Side-chain swaps in a nanobody directed at an Alloprevotella DUF5991 protein

The starting design is a nanobody that lays all three CDR loops, and a little of its framework, against the strands and adjoining loops of a DUF5991 domain-containing protein from Alloprevotella. Structures and binding outcomes alike are predictions from modelling, not measurements.

Target sequence: MNKKKTLGFKVKDASWQGTYEYYLQASELPPVFVGYTLDIKRNSCIFEGNGQMVTFRILCAVKNESENELTLVYGRSLSEMNSLSQSLQRSPSLVKLYRHNGKYYLQSPCIVDKKGRANVKVACEKLKASN

Starting binder sequence: EVQLLESGGGEVQPGGSLRLSCAASGFSVSWIGISWYRQAPGKQREWVSIINRDGDTYYAESVKGRFTISRDNAKNTLYLQMSSLRAEDTAVYYCARPDFRRASSSGSGFGNYWGQGTLVTVKP

A model of the two together, with the target as the first chain:
């Protein structure tokens, strides 16, 4: 790779701003979750995973933004590095956010669906923004 | 902002019934598993029941067969129907959902969004 781009951290369209979440429930008794959040603010995009073997908090750079798709890449880790965050640092795409008809979807190498398939679109919930 | 508000607590005779409500805002109750917890005086908070995204329900052994969790998606409200109440059910009851942005300082785990709680007292 002989050409280096400096990517920004700002999303141009403010309508992307908000917190998006996806989770899997690993156990019912007691209830155990693995959760992922993408928090898009005016000057930052933070992708975070929390749960059993899923632990990372990454400040994202914006690689591509269109009307219905946002592609984010690894900027820097905001938490202690581990094997997962090191793998994500090497990924060509950290997380993609899609919107269609008022619905939102996430896609990431580290996110699996209910069938265990990685890096596929999964439906997510956009939370209301904090005041 | 995610908020949870419990109501419906009160005093009841042994063998009696109560229905607790948990009004949710800032998210859809159909999106995520939501639990009831309780805390008796002088004891640690314990899990009671959960209804998950798919509508499947699960219960702690101590309440199985006596308590029923449900939700009303149109009202964005979670319910706990309690029957055959016993003195040991006396507690403050809380609804809760995971807060996936609350990681521990060691990089694992998460906390919950909690309501303020509603008191259930089963008279002797």
């Amino acid at each position: 790779m002989n050409k280096k781009k400096t990517l920004g951290f700002k999303v141009k369209d403010a309508s992307w701003q908000g917190t998006y979440e996806y989770y899997l429930q690993a156990s019912e008794l007691p209830p155990v979750f693995v959760g992922y959040t993408l928090d898009i603010k005016r000057n930052s995009c933070i992708f975070e995973g929390n749960g059993q073997m899923v632990t990372f908090r990454i400040l994202c750079a914006v690689k591509n933004e269109s009307e219905n798709e946002l592609t984010l890449v690894y900027g820097r880790s905001l938490s202690e590095m581990n094997s997962l965050s090191q793998s994500l640092q090497r990924s060509p795409s950290l997380v993609k956010l899609y919107r269609h008809n008022g619905k939102y979807y996430l896609q990431s190498p580290c996110i699996v669906d209910k069938k265990g398939r990685a890096n596929v679109k999964v439906a997510c919930e956009k939370l209301k923004a904090s005041n | 902002e995610v908020q949870l508000l419990e109501s419906g607590g009160g005093e009841v005779q042994p063998g009696g019934s109560l229905r607790l409500s948990c009004a949710a805002s800032g998210f859809s109750v159909s999106w995520i598993g939501i639990s009831w917890y309780r805390q008796a005086p002088g004891k640690q908070r314990e899990w009671v029941s959960i209804i998950n995204r798919d509508g499947d329900t699960y219960y702690a052994e101590s309440v199985k067969g006596r308590f029923t969790i449900s939700r009303d998606n149109a009202k964005n409200t979670l319910y706990l129907q309690m029957s055959s109440l016993r003195a040991e059910d006396t507690a403050v009851y809380y609804c809760a959902r995971p807060d996936f942005r609350r990681a521990s300082s060691s990089g694992s785990g998460f906390g919950n969004y909690w309501g303020q709680g509603t008191l259930v007292t089963v008279k002797p």

Numbering is sequential along each chain and follows no antibody scheme. In CDR1, S28 hydrogen-bonds to target E125, W31 rests on E21, C124 and E125, and I32 meets Y23. In CDR2, R53 also engages target Y23, while I50 and Y58 join framework W47 against the loop bearing E28, L29 and P31. CDR3 covers target F33 with P98, F100 and F110, and forms salt bridges from R97 to E21 and from R101 to D39. Each candidate carries swaps in the binder and is compared with the running best, initially this design.

With R53→Q, the binder is predicted to bind far less tightly. The arginine lies against target Y23 and hydrogen-bonds to it, despite the like charge of K114 nearby. The glutamine variant cannot be placed reliably, so its contacts are unknown.

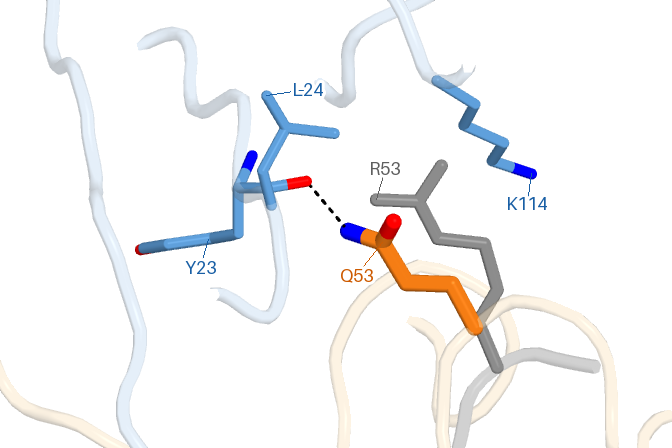
R53→Q near target Y23 and K114, with the old side chain gray, the new one orange and target residues blue. Each close-up shows one of several predicted models, with close polar atoms joined by dashes; only those that persist from model to model count as bonds in the text.

The W31→P variant is expected to bind far worse, and the model finds no convincing position for it. Besides packing on the target, W31 makes a backbone hydrogen bond to Y23. Proline lacks an amide hydrogen and restricts the backbone, either of which could disturb this part of CDR1.

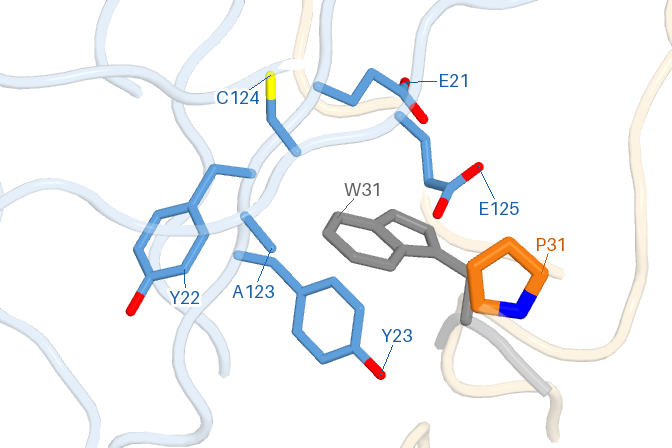
W31→P near target E21, Y23, C124 and E125.

Introduced into the running best, W31→M/I32→V produces a large predicted loss in binding. Both swaps shrink side chains that touch the target, around C124 and Y23 respectively. No dependable pose emerges, and this candidate cannot separate their effects.

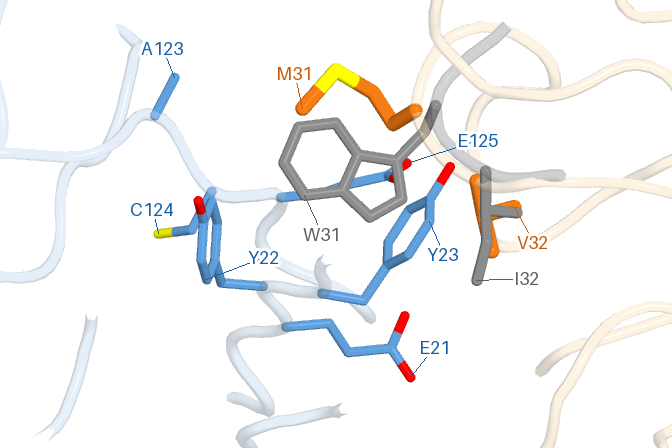
W31→M/I32→V near target E21, Y23, C124 and E125.

Should G33→P be adopted, the target is expected to be held more tightly. Glycine hardly reaches target Y23, whereas proline sits against both Y23 and F33, plausibly giving these aromatic rings a compact nonpolar partner. Binder I50 also gains target F33, N52 hydrogen-bonds to Q25, and R53 takes over from W31 in making a backbone hydrogen bond to Y23. Binder I32 and P98 give up their packing on Y23 and F33. This candidate becomes the running best.

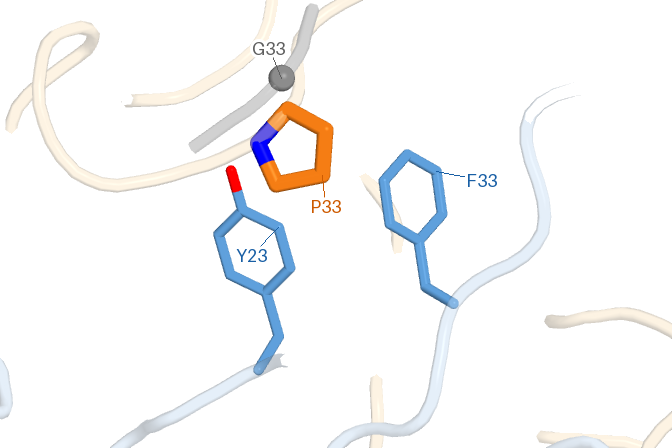
G33→P near target Y23 and F33.

With W31→M, the modelled binder holds the target about as tightly. The tryptophan now lies on target A123, C124 and E125, and methionine keeps the last two, suggesting that a flexible nonpolar chain can stand in for the ring. The running best is unchanged.

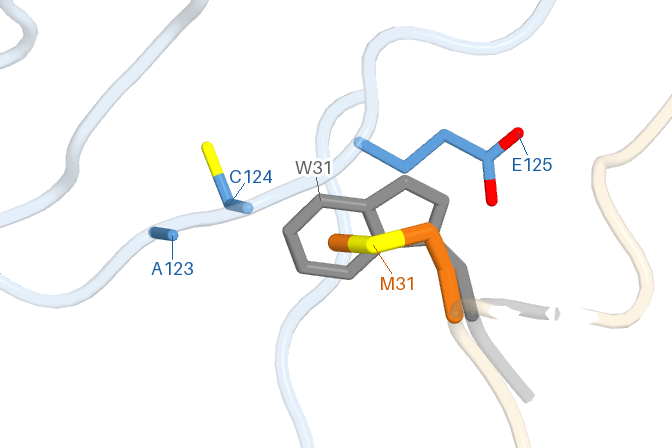
W31→M near target A123, C124 and E125.

The R97→S variant is predicted to bind far worse. Serine has neither the reach nor the charge to keep the salt bridge with target E21. The complex can no longer be modelled with confidence, which suggests that this pair helps anchor CDR3.

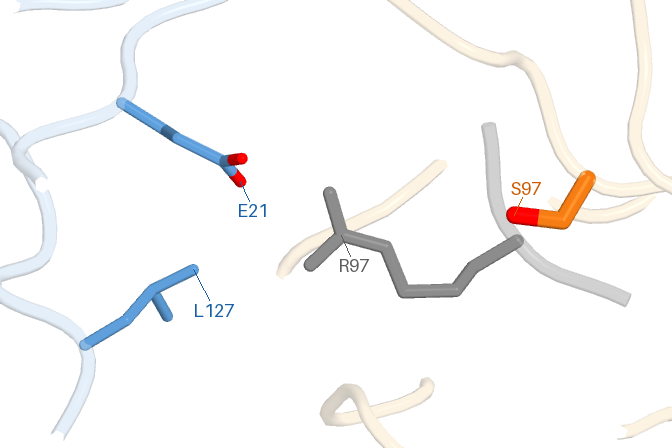
R97→S near target E21 and L127.

Introducing G107→H produces essentially no change in computed binding. This CDR3 glycine has no consistent partner, while histidine reaches target P30. The added contact seems to be worth little, and the swap is not kept.

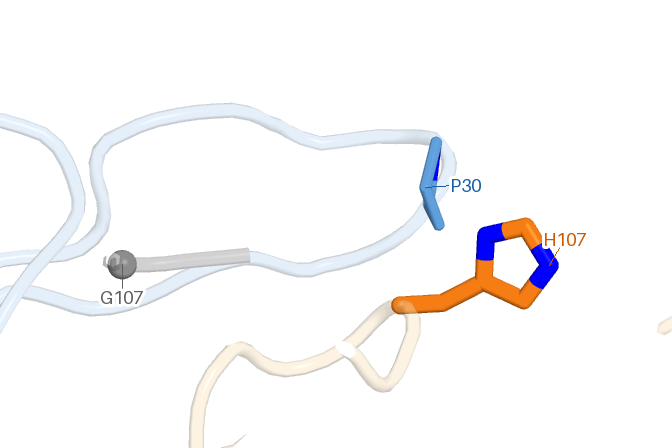
G107→H near target P30, with the old binder laid onto the new pose.

Should F27→Y be adopted, the predicted hold on the target becomes far weaker. Either ring in this CDR1 position only grazes target E125 and L127. Elsewhere, binder P98 regains target F33 and A103 loses N50, small changes that do not explain so large a loss.

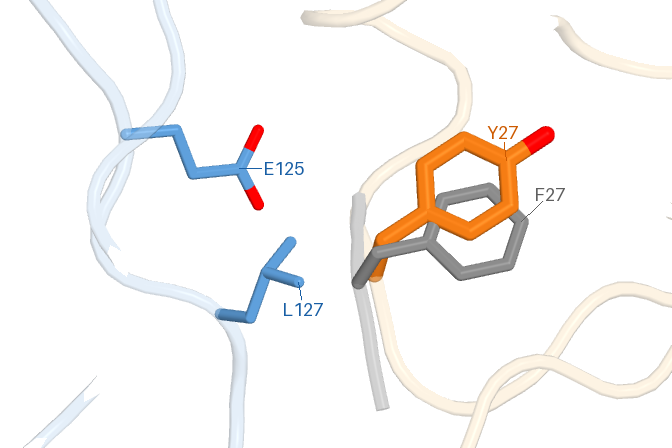
F27→Y near target E125 and L127.

With W31→M/S106→G, the binder is predicted to bind more tightly, and both swaps are carried forward. Methionine covers target A123, C124 and E125 as tryptophan does, and CDR3 position 106 makes no lasting contact before or after. Since W31→M alone is neutral, the gain appears to need the glycine, by itself or together with methionine. Greater backbone freedom is a possible cause, but the contacts do not show one.

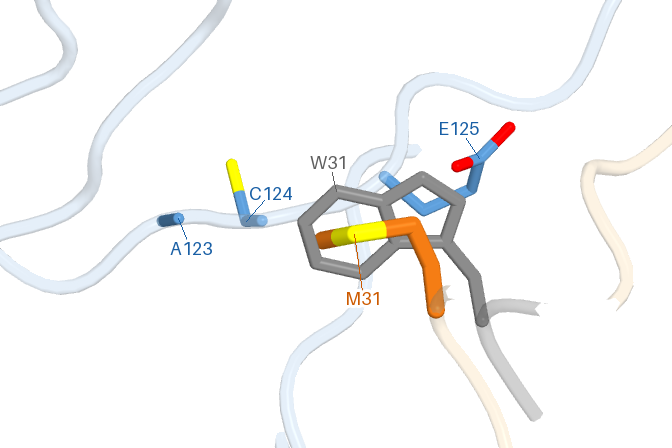
W31→M near target A123, C124 and E125.

The G107→P variant is expected to bind about equally and is set aside. Proline, like glycine, only brushes target P31 and V32. With histidine also tolerated, this position seems to ask little of its side chain.

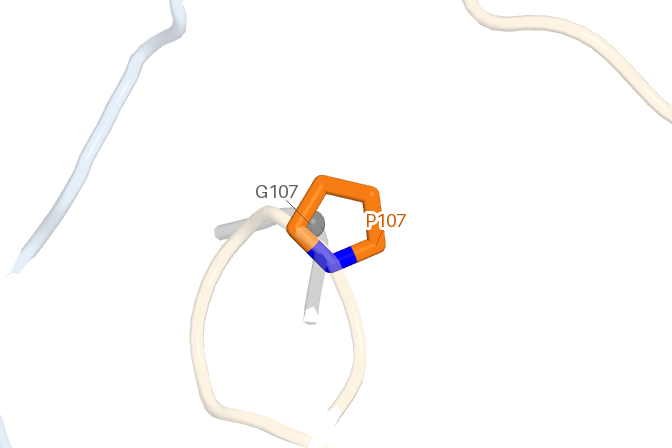
G107→P, with no target residue close enough to be drawn.

Placed in the running best, F110→Y produces no appreciable change in predicted binding. Phenylalanine lies against target F33, V34 and N50. Tyrosine keeps only F33 but adds a hydrogen bond to its backbone. Meanwhile binder S108 loses its own backbone bond to F33, M31 leaves C124 and A103 leaves N50. The gain and losses may cancel, and phenylalanine stays.

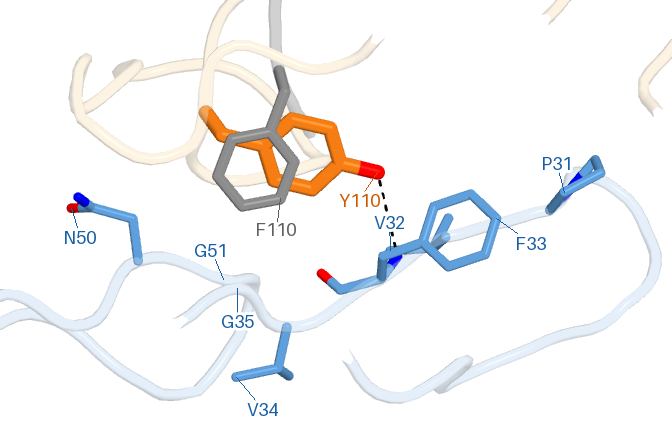
F110→Y near target F33, V34 and N50.

Should I32→S be adopted, the model has the target held more tightly. By now isoleucine only skims target E21 and Y23, and serine likewise skims Y23. Binder F100 loses its backbone hydrogen bond to target N50, and R101 its salt bridge to D39, so the contacts do not account for the gain. A small polar residue may simply suit a position with little left to bury. Serine joins the running best.

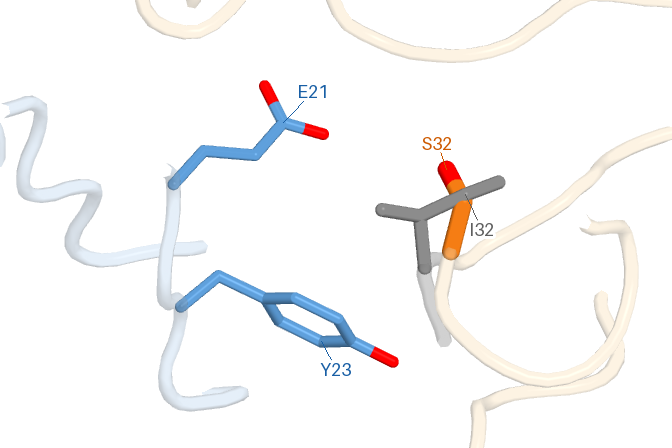
I32→S near target E21 and Y23.

With P33→I, computed binding is far weaker. Isoleucine still meets target Y23 and F33, but binder M31, W47 and P98 lose their packing on A123, L29 and F33 respectively. New contacts from binder Y58 to Q25 and from R97 to E125 do not compensate. Proline's value therefore seems to lie in its compact shape or constrained backbone as well as its nonpolar surface.

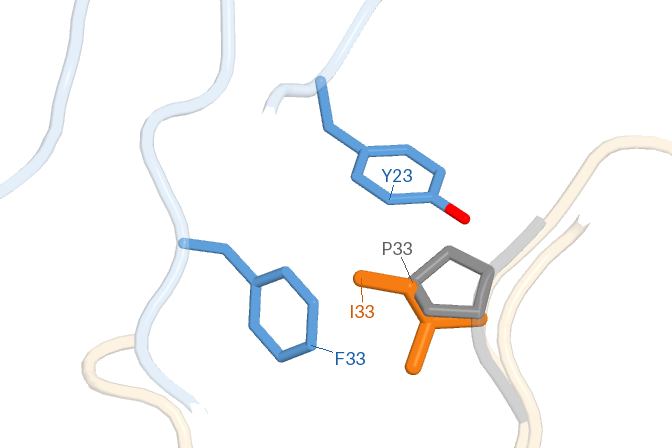
P33→I near target Y23 and F33.

The R101→M variant is predicted to bind about as well and is not retained. Arginine rests on target T19 and T37, and methionine does the same while also touching D39. A long side chain apparently suffices here, with or without a charge.

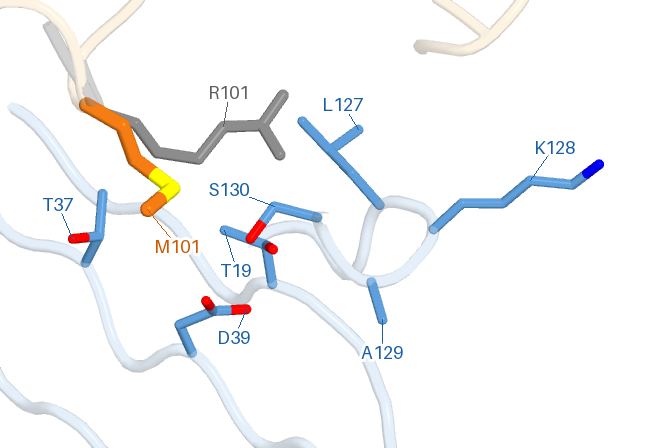
R101→M near target T19, T37 and D39.

Introduced into the running best, R53→F produces a large loss in modelled binding. Arginine lies along target Y22 and Y23 and hydrogen-bonds to Y23 through both its backbone and its side chain. Phenylalanine keeps the backbone bond and the Y23 packing, but loses Y22 and the side-chain bond to the Y23 backbone. These losses seem to outweigh new hydrogen bonds from binder S32 to E125 and from F100 to N50.

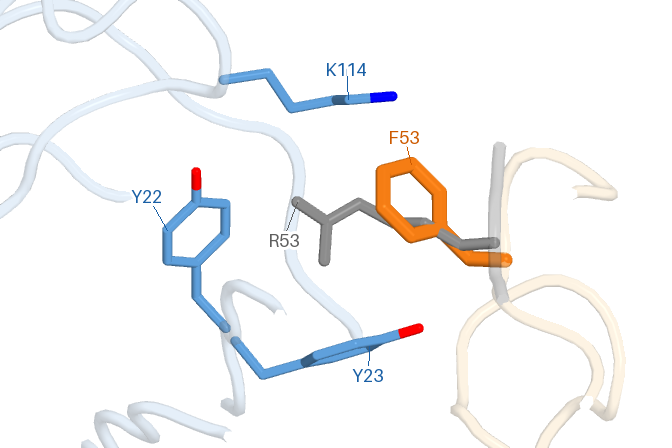
R53→F near target Y22, Y23 and K114.

Should R53→L be adopted, the target is expected to be held far more weakly. Leucine forfeits the same contacts as phenylalanine, although binder F100 and R101 recover their bonds to N50 and D39. Since polar glutamine also fares badly, the site probably favors arginine's combination of length and hydrogen-bond donors.

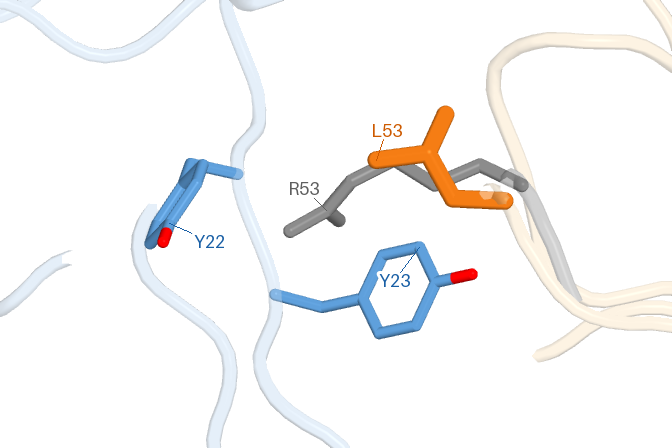
R53→L near target Y22 and Y23.

With F27→D/Y58→H, the binder is predicted to bind far less tightly. Histidine keeps the tyrosine's contact with target E28, and aspartate remains at the margin near L127, but the pose shifts. Binder S28 loses its backbone bond to E125, M31 trades A123 and C124 for L127, and R53 forms a salt bridge with E125. Position 27 is already sensitive to tyrosine, yet neither swap can be singled out here.

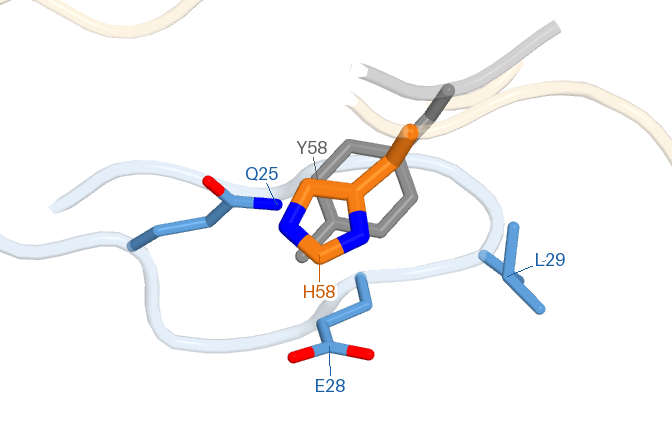
Y58→H near target Q25, E28 and L29.

The S32→K/R53→F variant is expected to bind far worse and yields no trustworthy pose. It removes the arginine that engages target Y22 and Y23 and puts a long, charged chain where serine scarcely meets Y23. R53→F alone already brings a large loss, so the part played by lysine is unknown.

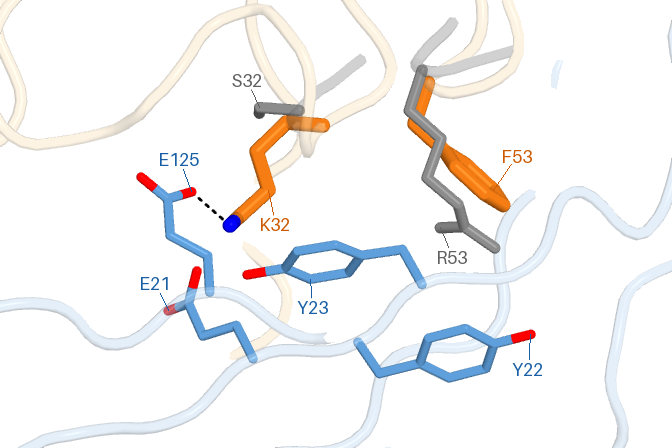
S32→K/R53→F near target E21, Y22, Y23 and E125.

The best design overall carries W31→M/I32→S/G33→P/S106→G. Its interface is modelled with confidence, and it is predicted to bind far better than the start.

Final binder sequence: EVQLLESGGGEVQPGGSLRLSCAASGFSVSMSPISWYRQAPGKQREWVSIINRDGDTYYAESVKGRFTISRDNAKNTLYLQMSSLRAEDTAVYYCARPDFRRASSGGSGFGNYWGQGTLVTVKP

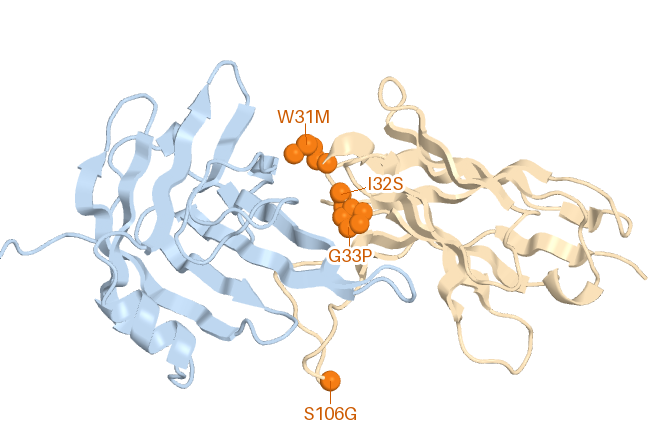
The final complex, with the target pale blue, the binder pale orange and side chains that differ from the start as orange spheres.

The predictions favor a binder that covers target Y23 and F33 with closely fitting nonpolar groups. Binder P33 and F100 touch both rings, and I50, P98 and F110 add to the cover of F33. They also favor two arginines, R53 to bond with the backbone of target Y23 and R97 to pair with E21. Around this center, methionine or tryptophan at binder position 31 covers target A123 to E125, and serine is preferred to isoleucine at 32. Binder W47 and Y58 meet the target loop from E28 to P31, while S28, N52 and D54 make polar contacts with E125, Q25 and K114, though none of these five is tested alone.

The modelled interface leaves some freedom in CDR3, accepting methionine at 101, histidine or proline at 107 and tyrosine at 110, and favoring glycine at 106 alongside M31. The changes it disfavors are replacing R53 or R97, placing proline at 31 or isoleucine at 33, and altering F27, even though that residue has little direct contact with the target.